Biochemist: What surface of the target does this nanobody cover?

Structural biologist: A face of beta strands, with neighbouring loops and a short helical stretch, on large ribosomal subunit protein uL5 from Lactococcus lactis subsp. cremoris. All structures and binding outcomes here are computed, not measured.

Biochemist: Numbering runs sequentially along each chain, with no antibody scheme. The target is: MTNRLKEKYTNEVVPALTEQFNYTSIMAVPKVDKIVINMGVGDAVNNSKNLDKAVAELALISGQKPLITKAKKSVAAFRLREGMPIGAKVTLRGERMFEFLDKLVTVSLPRVRDFHGVSNKAFDGRGNYTLGVKEQLIFPEINYDDVDKVRGMDIVIVTTANTDEESRELLAKLGMPFAK

The starting binder is: EVQLVESGGGVVQPGRSLRLSCAASGFSFSSFSMHWVRQAPGKGLEWIGNIRVSGSTYYNPSLKSLVTISRDDSTNTLYLQMNSLRAEDTAIYYCARDKTPGLSFGVDIDDLDSWGKGTLVTVSS

Computed backbone of the complex, before any changes:
């Protein structure tokens, strides 16, 4: 069965964006390309259990096995050792991407304490959006009783939009609860 | 235009603590990872650590027990708390913005696209 949000994109969002921005080709209509989720683990070197738990939580939230992110040796002034584990990430595409996005906007974000919307200015100038989640507990896959510590994550929504305004309208029509 | 202004530097005695601030303007502060970097007299740059959009922090292992980075998104301010200061902590302290949100843990100097002018901390008796 096709994801609800993918159907909404095809049937409602594409026509609305085409009318709003006067696209002449369906190929020009912006879409969500991928979602990258990162969990930084600042004490991963000294506490491998903390990294293991972060990986497990990210796997539950995303439905996909995360990759361990490691420090890359810098030529310049930074004195990090090459290969130090520093966190975990996952990149979601296709159906898993839409399932995650739907859950994020309809279930998880409304559970944020004192939620007033997400920033409508967190775009990078190229149509990509970054959202910080301070507590993994907002995701229903995370059982409160199993949580050892609160972990935050960065969620990057990569789109094919050429401008932040096009991307903002795309995400708003997909249900992103932007603050006024 | 992006502006980063550090403050809180000065002369401080060894063993004391000091808190530096970095006031940010001209961009959506809450959407970017932020870094502290220092440069001792006659030395190269030394990365201190970063704080991500989520509030998660990562530190240079050689400084981890001595420093704490925090942010206040409501005031667009980045902080560096330094404890048990030593003469070797004498340096110019910079705050910097990371251009690669969410995809990098801030360990590449080329990802730092905006820098403050720095604030001098001198640790001496």
């Amino acid at each position: 069965m096709t994801n609800r949000l993918k159907e909404k994109y095809t049937n409602e969002v594409v026509p609305a964006l085409t009318e709003q921005f006067n696209y002449t080709s369906i190929m020009a209509v912006p879409k969500v390309d991928k979602i990258v989720i990162n969990m930084g683990v600042g004490d991963a070197v000294n506490n491998s259990k903390n990294l293991d738990k972060a990986v497990a939580e990210l796997a539950l939230i995303s439905g996909q096995k995360p990759l361990i992110t490691k420090a890359k040796k810098s030529v310049a002034a930074f004195r990090l050792r090459e290969g130090m584990p520093i966190g975990a990430k996952v990149t979601l595409r296709g159906e898993r991407m839409f399932e995650f996005l739907d859950k994020l906007v309809t279930v998880s974000l409304p559970r944020v304490r004192d939620f007033h919307g997400v920033s409508n200015k967190a775009f990078d100038g190229r149509g990509n959006y970054t959202l910080g989640v301070k507590e993994q507990l907002i995701f229903p896959e995370i059982n409160y009783d199993d949580v050892d510590k609160v972990r935050g994550m960065d969620i990057v929504i990569v789109t094919t939009a050429n401008t932040d305004e096009e991307s903002r309208e795309l995400l708003a029509k997909l249900g992103m609860p932007f603050a006024k | 235009e992006v502006q980063l202004v550090e403050s809180g530097g000065g002369v401080v005695q060894p063993g004391r603590s000091l808190r530096l601030s970095c006031a940010a303007s001209g961009f959506s502060f809450s959407s970017f990872s932020m870094h502290w970097v220092r440069q001792a007299p006659g030395k190269g740059l030394e990365w201190i650590g970063n704080i991500r959009v989520s509030g998660s922090t990562y530190y240079n292992p050689s400084l981890k027990s001595l420093v704490t980075i925090s942010r206040d998104d409501s005031t667009n301010t980045l902080y560096l708390q330094m404890n048990s200061l030593r003469a070797e902590d004498t340096a110019i302290y910079y705050c910097a913005r990371d251009k690669t949100p969410g995809l990098s843990f801030g360990v590449d100097i080329d990802d730092l696209d905006s820098w403050g002018k720095g604030t001098l901390v001198t640790v001496s008796s």

Each step mutates the parent, the best design so far. What do S54G in CDR2 and I109P in CDR3 do?

Structural biologist: The ranking hardly moves, so the parent stays. Glycine gives up serine's packing against target G152 and M153 but keeps the backbone hydrogen bond to D154, which needs no side chain. Proline rests on target F78, as isoleucine does.

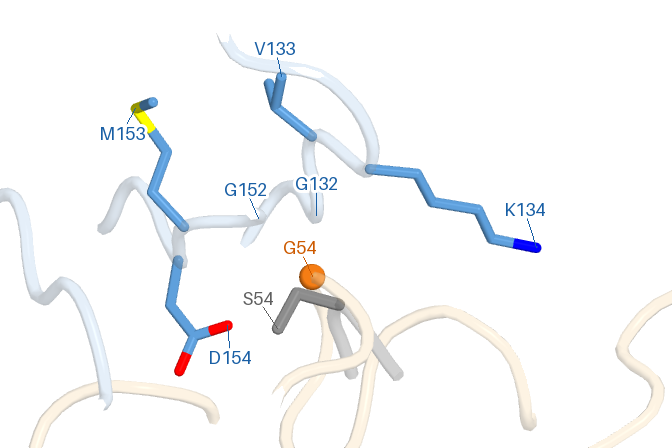
S54G near target G152, M153 and D154, with the old side chain gray, the new orange and target residues blue. These views use one predicted model apiece and draw its polar contacts as dashes; only those that persist from model to model count as bonds in the text.

Biochemist: What about D108F in CDR3?

Structural biologist: It ranks worse and is dropped. The aspartate only grazes target F78, and the mutant cannot be placed reliably, so contacts don't explain the loss.

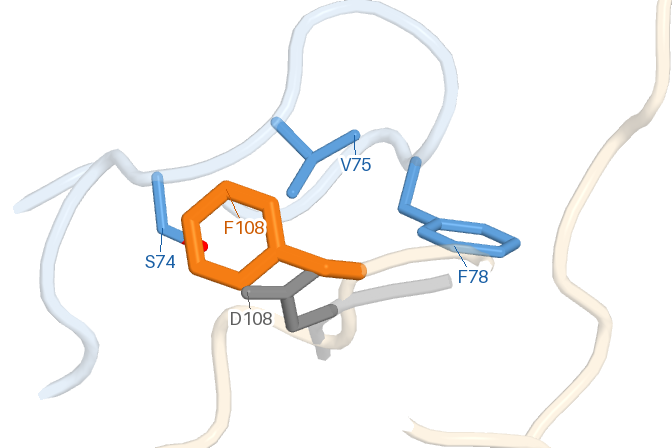
D108F near target S74, V75 and F78, with the old binder laid onto the new pose.

Biochemist: And S31T, R52W and L103A, one in each CDR?

Structural biologist: Together they are predicted to be harmless, but aren't kept. Threonine extends position 31's contact from target A122 to F123 and T130. Tryptophan trades arginine's salt bridge with target D154 for broader packing that includes N38, M39 and G40. Position 103 moves from target V36 to N38 and D154. Binder contacts with target F78, L80 and I86 are lost elsewhere, so gains and losses may cancel.

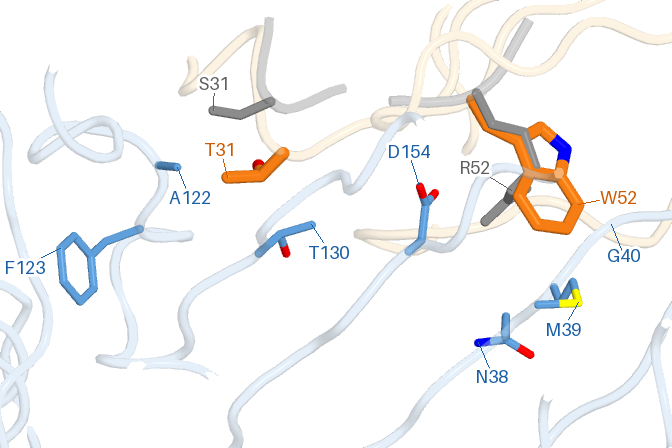
R52W and S31T with target N38, G40, A122, T130 and D154.

Biochemist: How about R52N and T57Q in CDR2, with D108M?

Structural biologist: The modelled interaction gets weaker, so the parent stands. There, R52 pairs with target D154, while T57 and D108 only brush the target. The mutant has no trustworthy structure, and no single mutation can be blamed.

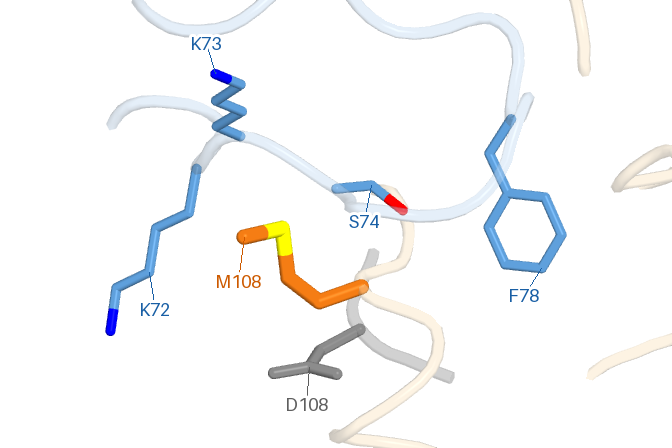
D108M beside target K72, S74 and F78.

Biochemist: What does V107F do in CDR3?

Structural biologist: It ranks about level and isn't adopted. Valine lies against target L80, but the mutant's placement is too uncertain to say what the ring touches.

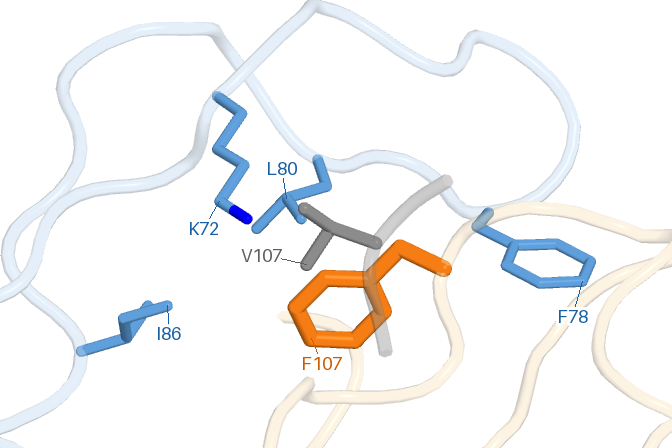
V107F among target K72, F78, L80 and I86.

Biochemist: And S31A, F105E and V107G together?

Structural biologist: They rank slightly higher, giving a new parent. Alanine keeps the contact with target A122. Phenylalanine 105 spreads over target N38, M39, G40, T69 and I86, whereas glutamate retains only T69 and forms a salt bridge with K89. Glycine largely lets go of target L80, and binder R52 loses its salt bridge. The new charge pair may offset these losses, but its effect isn't isolated.

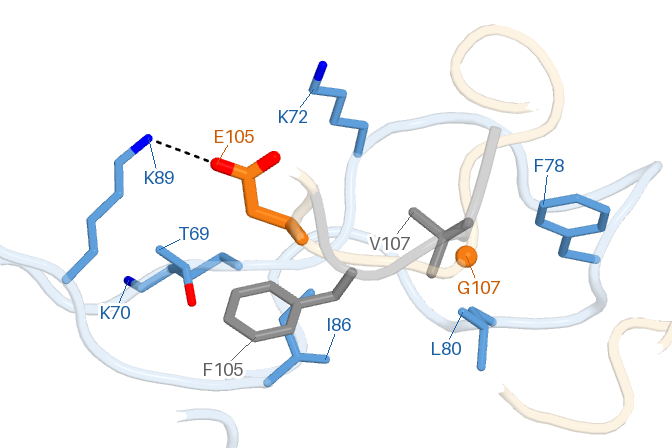
F105E and V107G with target T69, L80, I86 and K89.

Biochemist: What happens with L112Y in CDR3?

Structural biologist: It is predicted to be harmful, so leucine stays. That residue scarcely reaches target F78, and without a dependable mutant structure the cause is unclear.

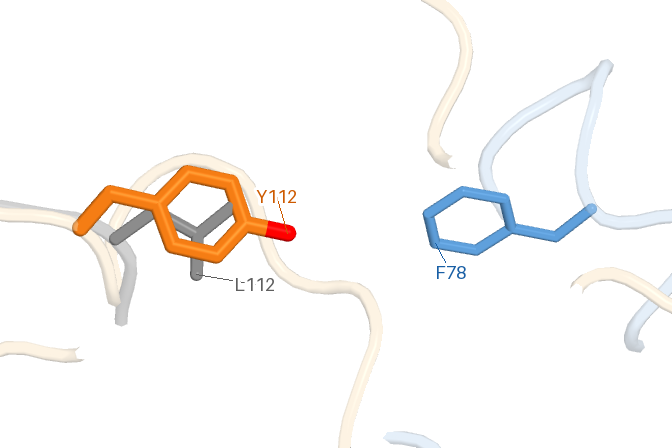
L112Y beside target F78.

Biochemist: And Y58A in CDR2?

Structural biologist: The modelled interaction is essentially unchanged, and tyrosine stays. Alanine loses most of the contact with target G42. Elsewhere, binder R52 regains its salt bridge to target D154 while binder E105 loses its own to K89, perhaps an even exchange.

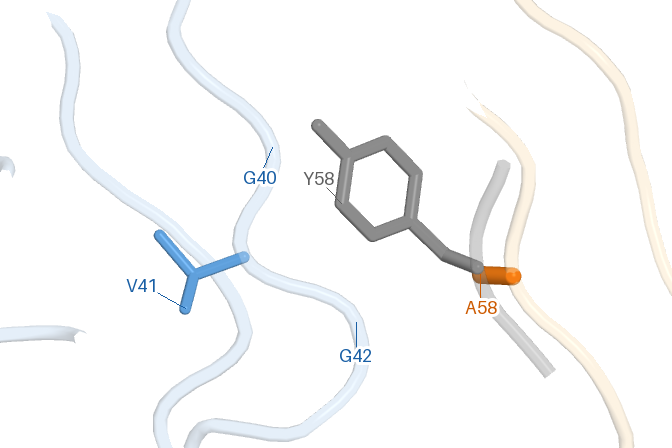
Y58A near target G40, V41 and G42.

Biochemist: What comes of G107E?

Structural biologist: It ranks slightly better and is carried forward. Glycine only skims target S74, F78 and L80, whereas glutamate leans on I86. No new salt bridge appears, so its carbon stem may matter more than its charge. Binder F32 also meets target D124.

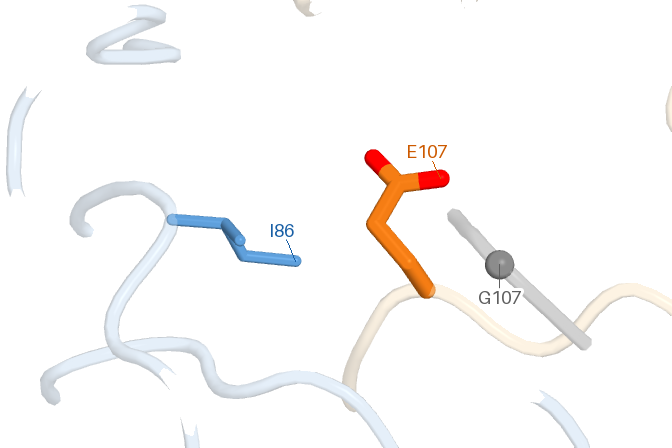
G107E beside target I86, with the old binder laid onto the new pose.

Biochemist: How do S56N in CDR2, E107F and I109L fare?

Structural biologist: This step ranks about the same, leaving the parent in place. Phenylalanine reaches target F78 and L80 as well as I86, and leucine adds F78 to its V75 contact. Position 56 stays at the fringe, and binder S54 loses its packing against target G152. The contacts don't show why the extra packing brings no gain.

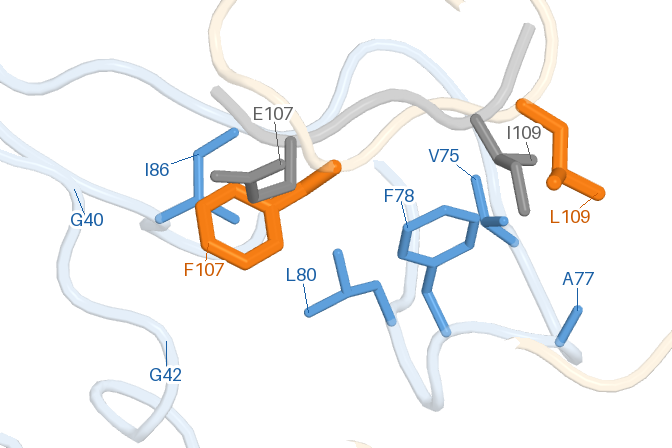
E107F and I109L with target V75, F78, L80 and I86, the old binder laid onto the new pose.

Biochemist: What about R52Y with I109L?

Structural biologist: The modelled interaction gets slightly stronger, and both are kept. In this parent, arginine makes only glancing contacts, while tyrosine settles against target G40. Leucine loosens the contact with target V75. A flat ring may suit glycine's exposed backbone, though either mutation could be responsible.

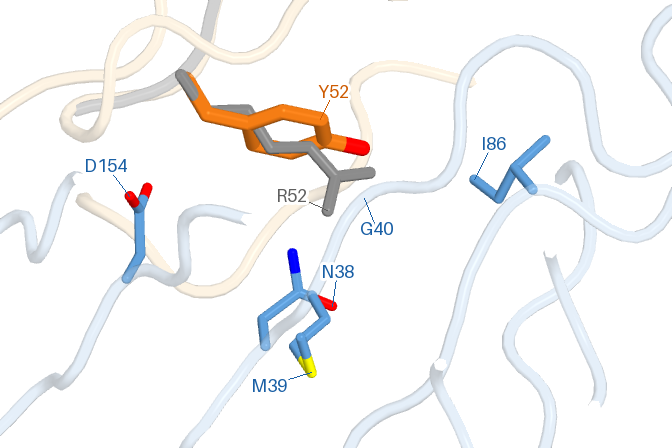
R52Y near target N38, G40, I86 and D154.

Biochemist: And E107F alone?

Structural biologist: It ranks higher and joins the parent. Where glutamate touches target I86, the ring spans F78, L80 and I86, a hydrophobic patch. Binder L109 also gains target F78, and binder E105 re-forms its salt bridge with K89, though binder D108 loses packing against target K72. Covering the patch plausibly helps, but phenylalanine here brings no gain in two earlier steps, so its value seems to depend on the surrounding sequence.

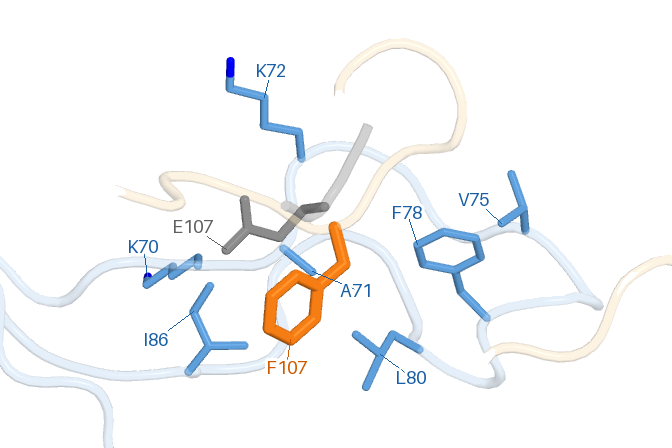
E107F among target K72, F78, L80 and I86.

Biochemist: What does S30L do in CDR1?

Structural biologist: It is predicted to be helpful and is kept. Serine hardly reaches target S119 and A122, while the longer, nonpolar leucine sits against A122. Binder A31 also gains a backbone hydrogen bond to target T130, suggesting a better-seated loop.

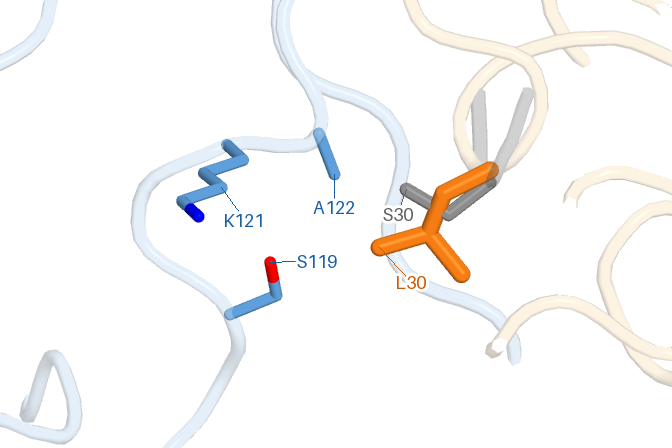
S30L near target S119, K121 and A122.

Biochemist: And S54Y?

Structural biologist: The ranking stays about where it is, so serine remains. Tyrosine keeps the packing against target G132, G152 and M153 and the backbone bond to D154. It loses serine's other hydrogen bond to D154 but adds bonds to target G40 and K134. Losses elsewhere, including binder E105's salt bridge and binder L103's contact with target V36, may offset that.

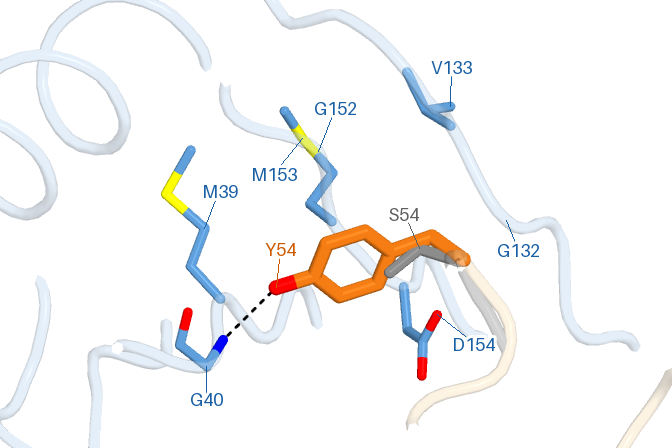
S54Y with target G40, G132, G152, M153 and D154.

Biochemist: Which design is best overall?

Structural biologist: The one carrying S30L, S31A, R52Y, F105E, V107F and I109L. It ranks far better than the start, with a confidently predicted interface. Its sequence is: EVQLVESGGGVVQPGRSLRLSCAASGFSFLAFSMHWVRQAPGKGLEWIGNIYVSGSTYYNPSLKSLVTISRDDSTNTLYLQMNSLRAEDTAIYYCARDKTPGLSEGFDLDDLDSWGKGTLVTVSS

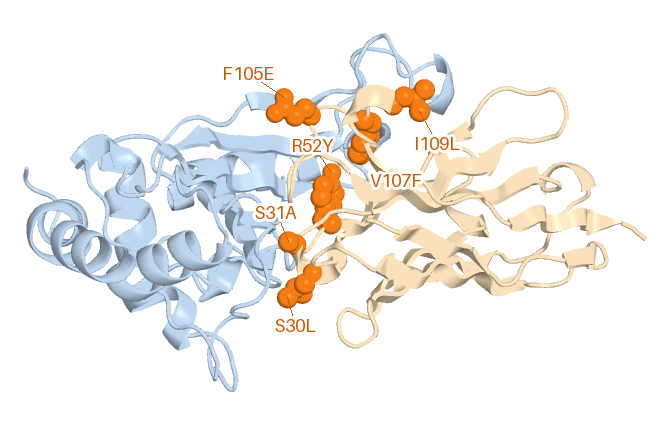
The final complex, target pale blue and binder pale orange, with side chains that differ from the start as orange spheres.

Biochemist: So what does this target want from a binder?

Structural biologist: The predictions favor hydrophobic cover over target F78, L80 and I86, supplied by binder F107 with W47, Y58, P61 and L109 around it. They also favor a nonpolar side chain at binder position 30 against target A122. F107 and L30 have the clearest single-mutation support, though F107 helps only in a suitable background.

Along the strands, binder Y52 lies on target G40, binder V53 and S54 hydrogen-bond to target D154, binder L103 covers target V36 and V156, and binder E105 pairs with target K89. The aromatic at 52 and the acid at 105 are favored only as parts of combined mutations.

The predictions argue against tyrosine at binder position 112 and against large hydrophobic replacements for binder D108, which ends up against target K72 and hydrogen-bonded to S74. Extra bulk at binder position 54 earns nothing, since more contacts at one position need not improve the whole modelled interface.